# Shaping a minibinder for a thaumatin-like protein

This site on a thaumatin-like protein from Malvoideae poses a mixed chemical problem. Acidic side chains, which are costly to strip of water, lie among tyrosines, prolines and exposed loop backbone. A binder has to cover the nonpolar surface without leaving polar groups buried and unpartnered.

Target sequence: MNPLLSPLLFTLLMLSSGPKMYECARVFTIVNYCKETIWPGVTPGDNFNGGGFELKSGQSVVFQAPVGWSGRIWGRTGCKFDKSGTGSCQTADCGNTLKCKASGKTPASLAEFTLSNVDYYDVSLVDGFNLPIAVKPMNGQGNCSSAGCDKDLRQTCPSELAVKGGNGKVIGCRSACDVFNTDEYCCRGTYGNPVICQPTFYSKKFKDACPTAYSYAYDDPTSIFTCSASDYVVTFCSSRNQTVCSYHDHKLVCNAANGLNPWMGSWWTAMLALLLMINLRIFF

Starting minibinder, 64 residues: MKEVKLTQVSLIVERPMRDPDPKRFVALAEDENGEEYFMFIYINPKETSIHLVDEDANVVSQAQ

In silico complex, binder last:
Amino acid sequence: MNPLLSPLLFTLLMLSSGPKMYECARVFTIVNYCKETIWPGVTPGDNFNGGGFELKSGQSVVFQAPVGWSGRIWGRTGCKFDKSGTGSCQTADCGNTLKCKASGKTPASLAEFTLSNVDYYDVSLVDGFNLPIAVKPMNGQGNCSSAGCDKDLRQTCPSELAVKGGNGKVIGCRSACDVFNTDEYCCRGTYGNPVICQPTFYSKKFKDACPTAYSYAYDDPTSIFTCSASDYVVTFCSSRNQTVCSYHDHKLVCNAANGLNPWMGSWWTAMLALLLMINLRIFF
Amino acid sequence: MKEVKLTQVSLIVERPMRDPDPKRFVALAEDENGEEYFMFIYINPKETSIHLVDEDANVVSQAQ
Repeated sequence: MNPLLSPLLFTLLMLSSGPKMYECARVFTIVNYCKETIWPGVTPGDNFNGGGFELKSGQSVVFQAPVGWSGRIWGRTGCKFDKSGTGSCQTADCGNTLKCKASGKTPASLAEFTLSNVDYYDVSLVDGFNLPIAVKPMNGQGNCSSAGCDKDLRQTCPSELAVKGGNGKVIGCRSACDVFNTDEYCCRGTYGNPVICQPTFYSKKFKDACPTAYSYAYDDPTSIFTCSASDYVVTFCSSRNQTVCSYHDHKLVCNAANGLNPWMGSWWTAMLALLLMINLRIFF
Repeated sequence: MKEVKLTQVSLIVERPMRDPDPKRFVALAEDENGEEYFMFIYINPKETSIHLVDEDANVVSQAQ
């Protein structure tokens, strides 16, 4: 082993401060703010309880994903599974199994991630909409904007795109590409170009509900975001204006829409307690 | 549109899509003044194009 090469290698490593920050696993908190139980799907799912699980209204669950994970998170609705994990879902079913190994059927709202020294993330409705999704980075560096939905497109879905359940309730909104299968709606053929393939009447409806999500294939400028050394909260039905409570570490934690979230809750709680103690001492 | 002289381009990440054509890549880029951009690269059999997008989501430069 060349001794002169070892000191130079150590010097080069010490000059590179970036690897320390980006090497940490990312913590994902998946939250169900919907009124109904959902069954999140994740591919690749090895770090997410095998890629599928039940999540009751108001519940959340925490996972870690390594740097290098590139994958998708979505929500399934109206599922029934037996003890072996075999069954089906009304929306976004991933091959009749609780633990997904493949993408969910359309329509499906997606959260997409590529974790590296800089993380890339988006919410995508290119494959349709079945649930509002929001992605919020936590304590990351860089732009770290929130992505996803402000509204529930199931309530405003054009009737020709709507998927209805057994009671006539709209349970999904198919993309115009999926319904009409034209080159314009699918951005293919002569429309396989970001200059030529433009928003349509239909994709604009999707964008109105989810201003920071992909509404069609070339919606790149307003729909993809970056963050470094971040954890993430992925929330289903964040567009609801309701308080949602869940148990975390044997504590009841209610809706953090007004400044508290599961990841920041311990930090916020500690800082608030400290500030109160300081104020009390000052005024005595 | 404006001319932009890039001094740095970071990791290029392929954007996996349901349809593999066109291929799409995204990177972070920086100009000589330290301004940051998204660089979107679109590759299909007929052409390759590059779009630079500023922090306000405006396409500020294009190349083919």

All structures here are predicted, and each binding verdict is computed from them rather than measured.

## Design 1: Y42V

Binder Y42, in strand 3, rests against target P194, Y218 and D220 and hydrogen-bonds to D220. Is Y42V predicted to make the binder less effective?

Result: Yes, less effective, so Y42 stays. The variant cannot be placed reliably on the target. Valine lacks both the ring and the hydroxyl, which probably costs packing and the hydrogen bond.

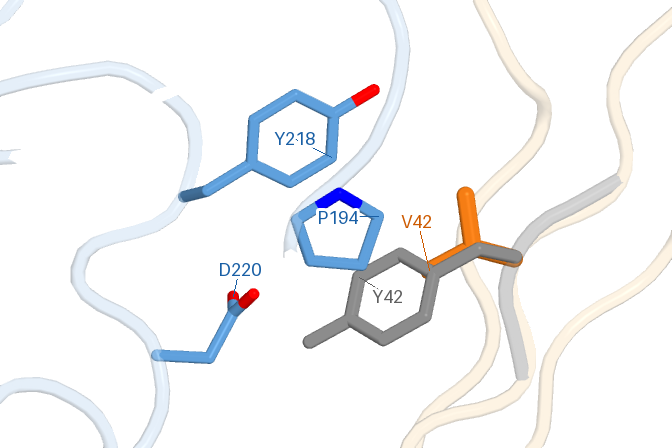
Y42V overlaid on the earlier pose, with the old side chain gray, the new one orange and target P194, Y218 and D220 blue. Throughout, dashed lines are the polar contacts of just the one model drawn; the text follows the consensus of the predictions, so the two can differ.

## Design 2: R15H

Binder loop residue R15 forms a salt bridge with target D122 and touches I224. Would R15H make the binder better?

Result: Probably, yes. Predicted binding improves, and R15H is carried forward. Histidine hydrogen-bonds to target Y214 and D220 and still touches I224. The pose shifts, bringing binder P16 against target E112, F113 and Y120. Here these gains seem to outweigh the lost salt bridges to target D122 and D127.

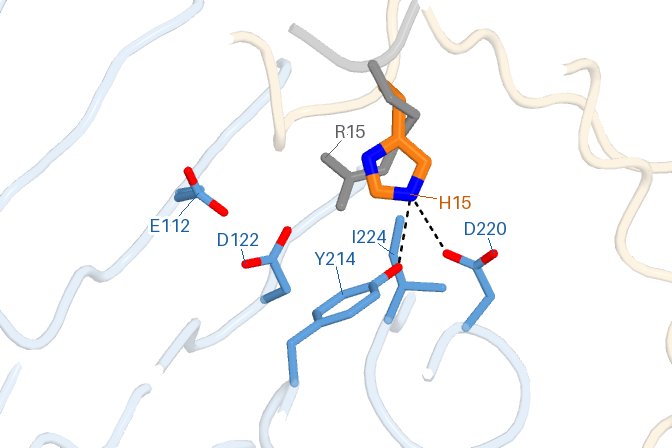
R15H among target E112, D122, Y214, D220 and I224.

## Design 3: H15T

Binder H15 hydrogen-bonds to target Y214 and D220. Is H15T expected to be affinity-enhancing, affinity-reducing or affinity-neutral?

Result: Affinity-reducing in the prediction, so H15 stays. In a shifted pose, threonine touches only target I224. It is probably too short to reach the polar partners of either histidine or arginine.

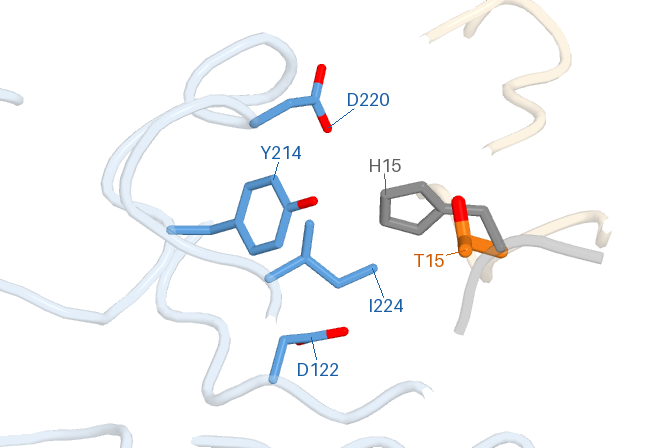
H15T near target D122, Y214, D220 and I224.

## Design 4: Q8F+F40K

Binder Q8, in strand 1, has no consistent partner, while F40, in strand 3, lies against target D220 and I224. Would Q8F+F40K bind less well than the best design so far?

Result: Yes, far less well by prediction, and neither edit is kept. No reliable pose emerges. Replacing an interface ring with a charge is a plausible cause, even beside an aspartate, but neither edit is tested alone.

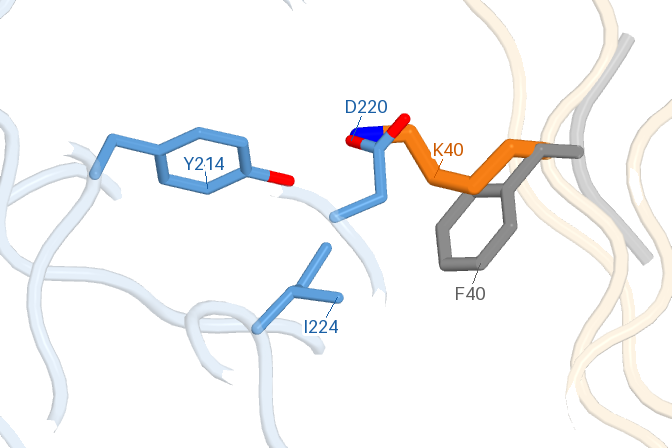
F40K overlaid on the earlier pose, with target Y214, D220 and I224.

## Design 5: E14L

Binder loop residue E14 hydrogen-bonds through its backbone to target T114. What does E14L do to predicted affinity?

Result: It lowers it, so E14 stays. Leucine finds no lasting partner, the pose shifts and binder P16 loses packing. Since the lost hydrogen bond involves backbone, the side chain may matter through the loop's shape.

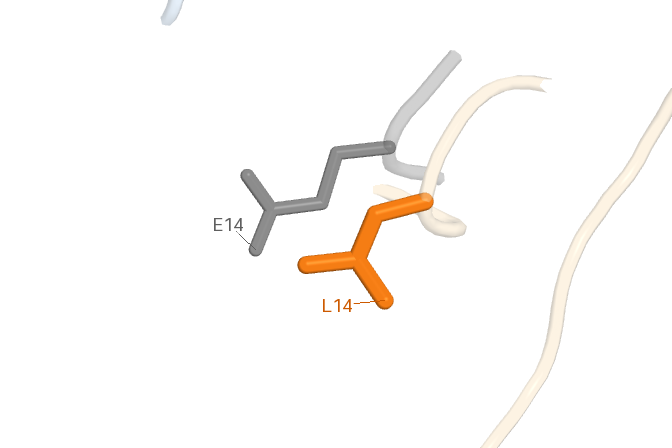
E14L, with no target residue close enough to draw.

## Design 6: H15R+M17I

Binder H15 hydrogen-bonds to target Y214 and D220, and its loop neighbour M17 touches target V126 and Y214. How does H15R+M17I affect affinity?

Result: Computed affinity decreases, and both edits are dropped. In a shifted pose, arginine regains target D122, while isoleucine only grazes target R72 and E112. Undoing design 2 could account for the decline, so the share of M17I is unclear.

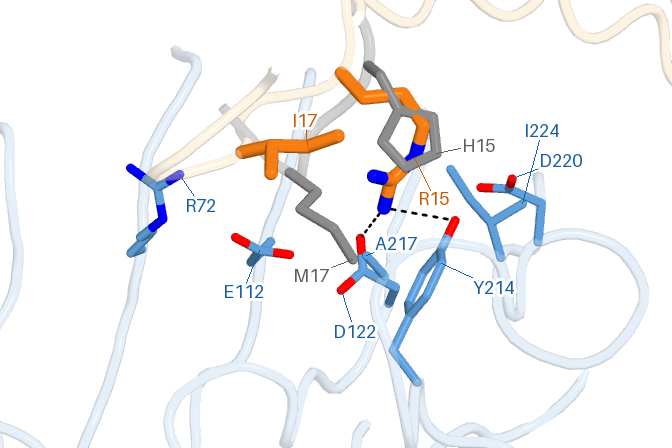
H15R+M17I among target R72, E112, D122, Y214, D220 and I224.

## Design 7: R24K+S49I

Binder R24, in strand 2, pairs with target D220, touches Y218 and hydrogen-bonds to the A217 backbone. Binder S49, in strand 4, has no stable contact. Does R24K+S49I render the binder less effective?

Result: No, it is predicted to be more effective, and both edits are carried forward. Lysine preserves arginine's contacts, while isoleucine adds packing against target N193 and P194. That added surface may explain the gain, though this comparison cannot separate the edits.

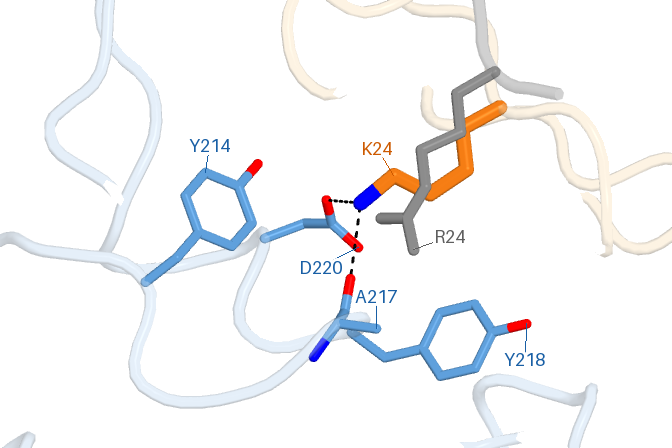
R24K beside target Y214, A217, Y218 and D220.

## Design 8: K24N

Binder K24 engages target D220, Y218 and the A217 backbone. Would K24N improve the binder?

Result: Probably not; modelled binding looks worse, so K24 stays. Asparagine merely brushes target Y218. It apparently lacks the reach and positive charge that lysine and arginine both offer target D220.

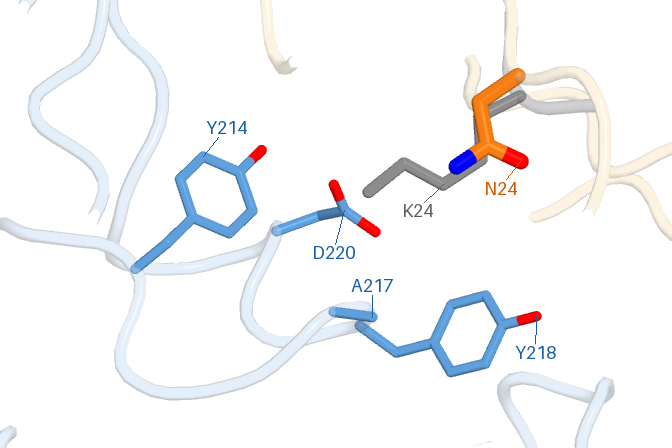
K24N beside target Y214, A217, Y218 and D220.

## Design 9: I49G

Binder I49 covers target N193 and P194. Does I49G count as affinity-enhancing, affinity-reducing or affinity-neutral?

Result: Strongly affinity-reducing in the prediction, so I49 stays. Glycine makes no lasting contact, which supports a role for isoleucine's packing. Glycine may also loosen the strand.

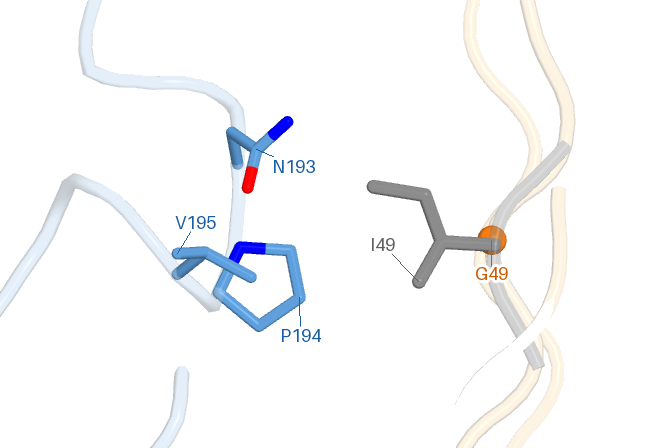
I49G near target N193, P194 and V195.

## Design 10: Y42H

Binder Y42 contacts target P194 and Y218 and hydrogen-bonds to D220. Would Y42H bind less well than the best design so far?

Result: Yes, it is predicted to bind far less well, so Y42 stays. Histidine keeps the hydrogen bond and touches target Y218, but loses packing with target P194 and D220, and the pose shifts. Taken with Y42V, this suggests that the position needs tyrosine's size as well as a polar group.

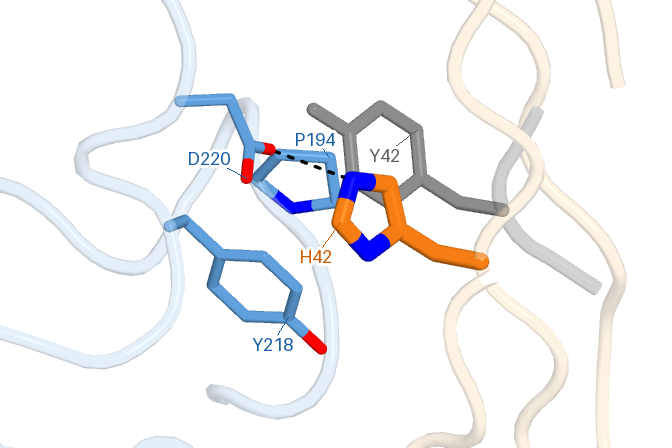
Y42H among target P194, Y218 and D220.

## Design 11: H15R

Binder H15 still hydrogen-bonds to target Y214 and D220, now in a binder carrying K24 and I49. What does H15R do to affinity here?

Result: It raises predicted affinity and is carried forward. Arginine forms a salt bridge with target D122 and a hydrogen bond with T114, while binder R18 gains salt bridges to target D127 and D178. The preference in design 2 is thus reversed. R24K+S49I may seat the binder so that this loop reaches the acids more easily.

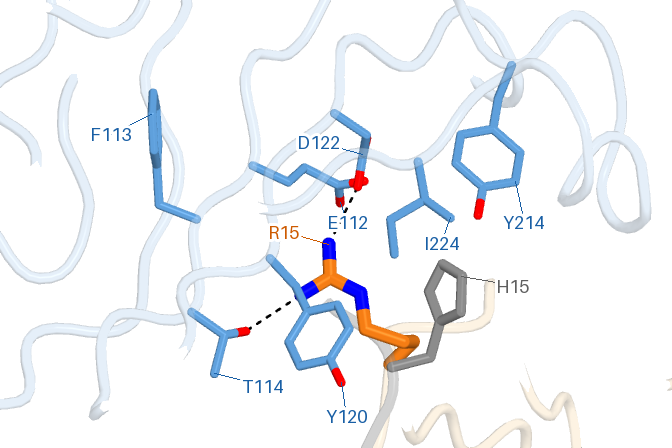
H15R among target E112, T114, Y120, D122, Y214 and I224.

## Design 12: A27S+E47L

Binder A27, in strand 2, grazes target Y120, and binder E47, in strand 4, hydrogen-bonds to target N193. What effect does A27S+E47L have on affinity?

Result: No discernible effect is predicted, and neither edit is kept. Serine remains marginal, leucine has no stable partner, and binder N44 loses its hydrogen bond to the target G192 backbone. The lost bonds may be worth little, unless the edits offset each other.

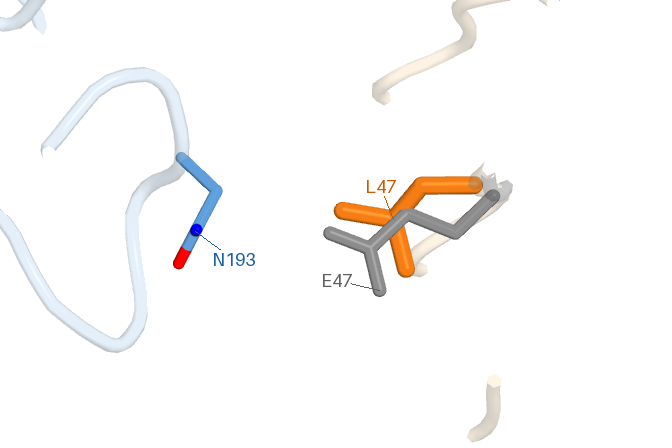
E47L near target N193, with the old binder overlaid on the new pose.

## Design 13: F38W

Binder F38, in strand 3, sits against target Y120, I224 and T226. Does F38W make the binder less effective?

Result: Yes, less effective in the model, so F38 stays. Tryptophan also reaches target F225, but binder L28, Y42 and N44 each lose a contact. The larger ring probably disturbs the fit elsewhere.

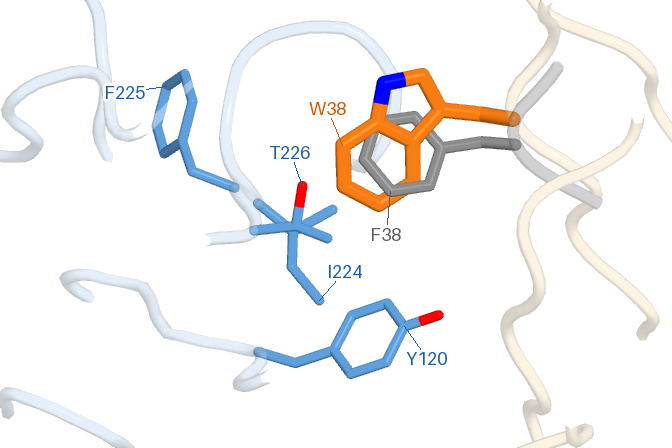
F38W against target Y120, I224, F225 and T226.

## Design 14: P22Q

Binder loop residue P22 touches target G192 and Y218. Would P22Q make the binder better?

Result: Probably, yes. Predicted binding improves, and the edit is kept. Glutamine still touches target G192 and adds hydrogen bonds to Y218 and the C187 backbone, which proline's side chain cannot make. The loops may also settle differently: binder L11 gains target V118 and Y120, and binder R15 trades target T114 for a salt bridge with E112.

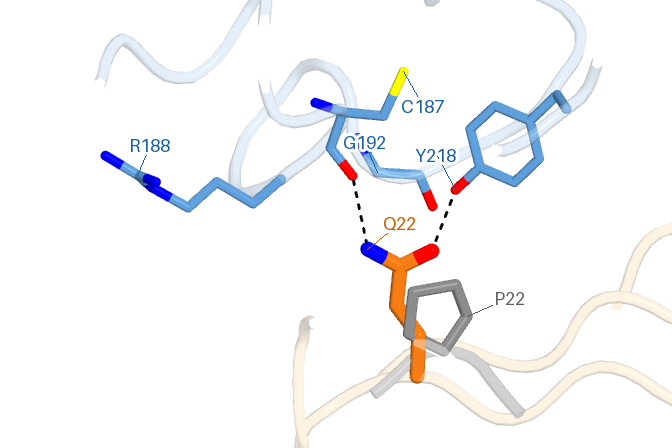
P22Q among target C187, R188, G192 and Y218.

## The best design overall

Design 14 ranks highest and is predicted to bind far better than the start. It carries P22Q+R24K+S49I, with position 15 back at arginine.

Final sequence: MKEVKLTQVSLIVERPMRDPDQKKFVALAEDENGEEYFMFIYINPKETIIHLVDEDANVVSQAQ

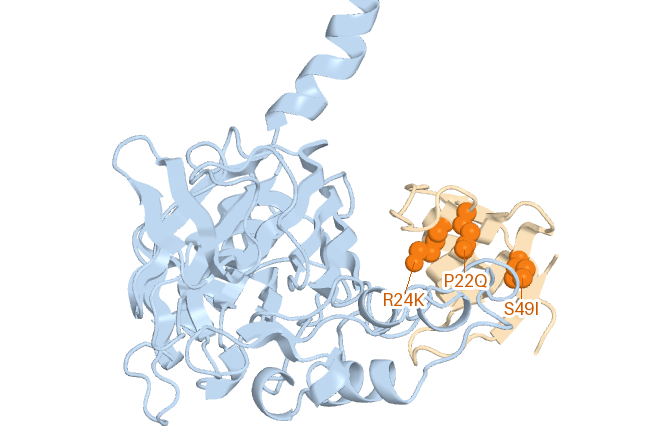
The final complex, with the target pale blue, the binder pale orange and side chains that differ from the start as orange spheres.

## What this target wants from a binder

The predictions favor a well-fitted, largely nonpolar strand face. Binder Y42 spans target P194, Y218 and D220, binder I49 covers target N193 and P194, and phenylalanines at binder 38 and 40 lie against target Y120 and I224 respectively.

Around that face, they favor long polar side chains: lysine at binder 24 for target D220, and glutamine at binder 22 for target Y218 and the C187 backbone. Binder R15 meets target E112 and D122, while binder R18, never itself edited, meets target D127 and D178. The choice between arginine and histidine at 15 depends on the rest of the binder, so it deserves retesting after other edits.

The predictions disfavor smaller residues at binder 42 and 49, short neutral ones at 15 and 24, tryptophan at 38, leucine at 14 and, less certainly, lysine at 40.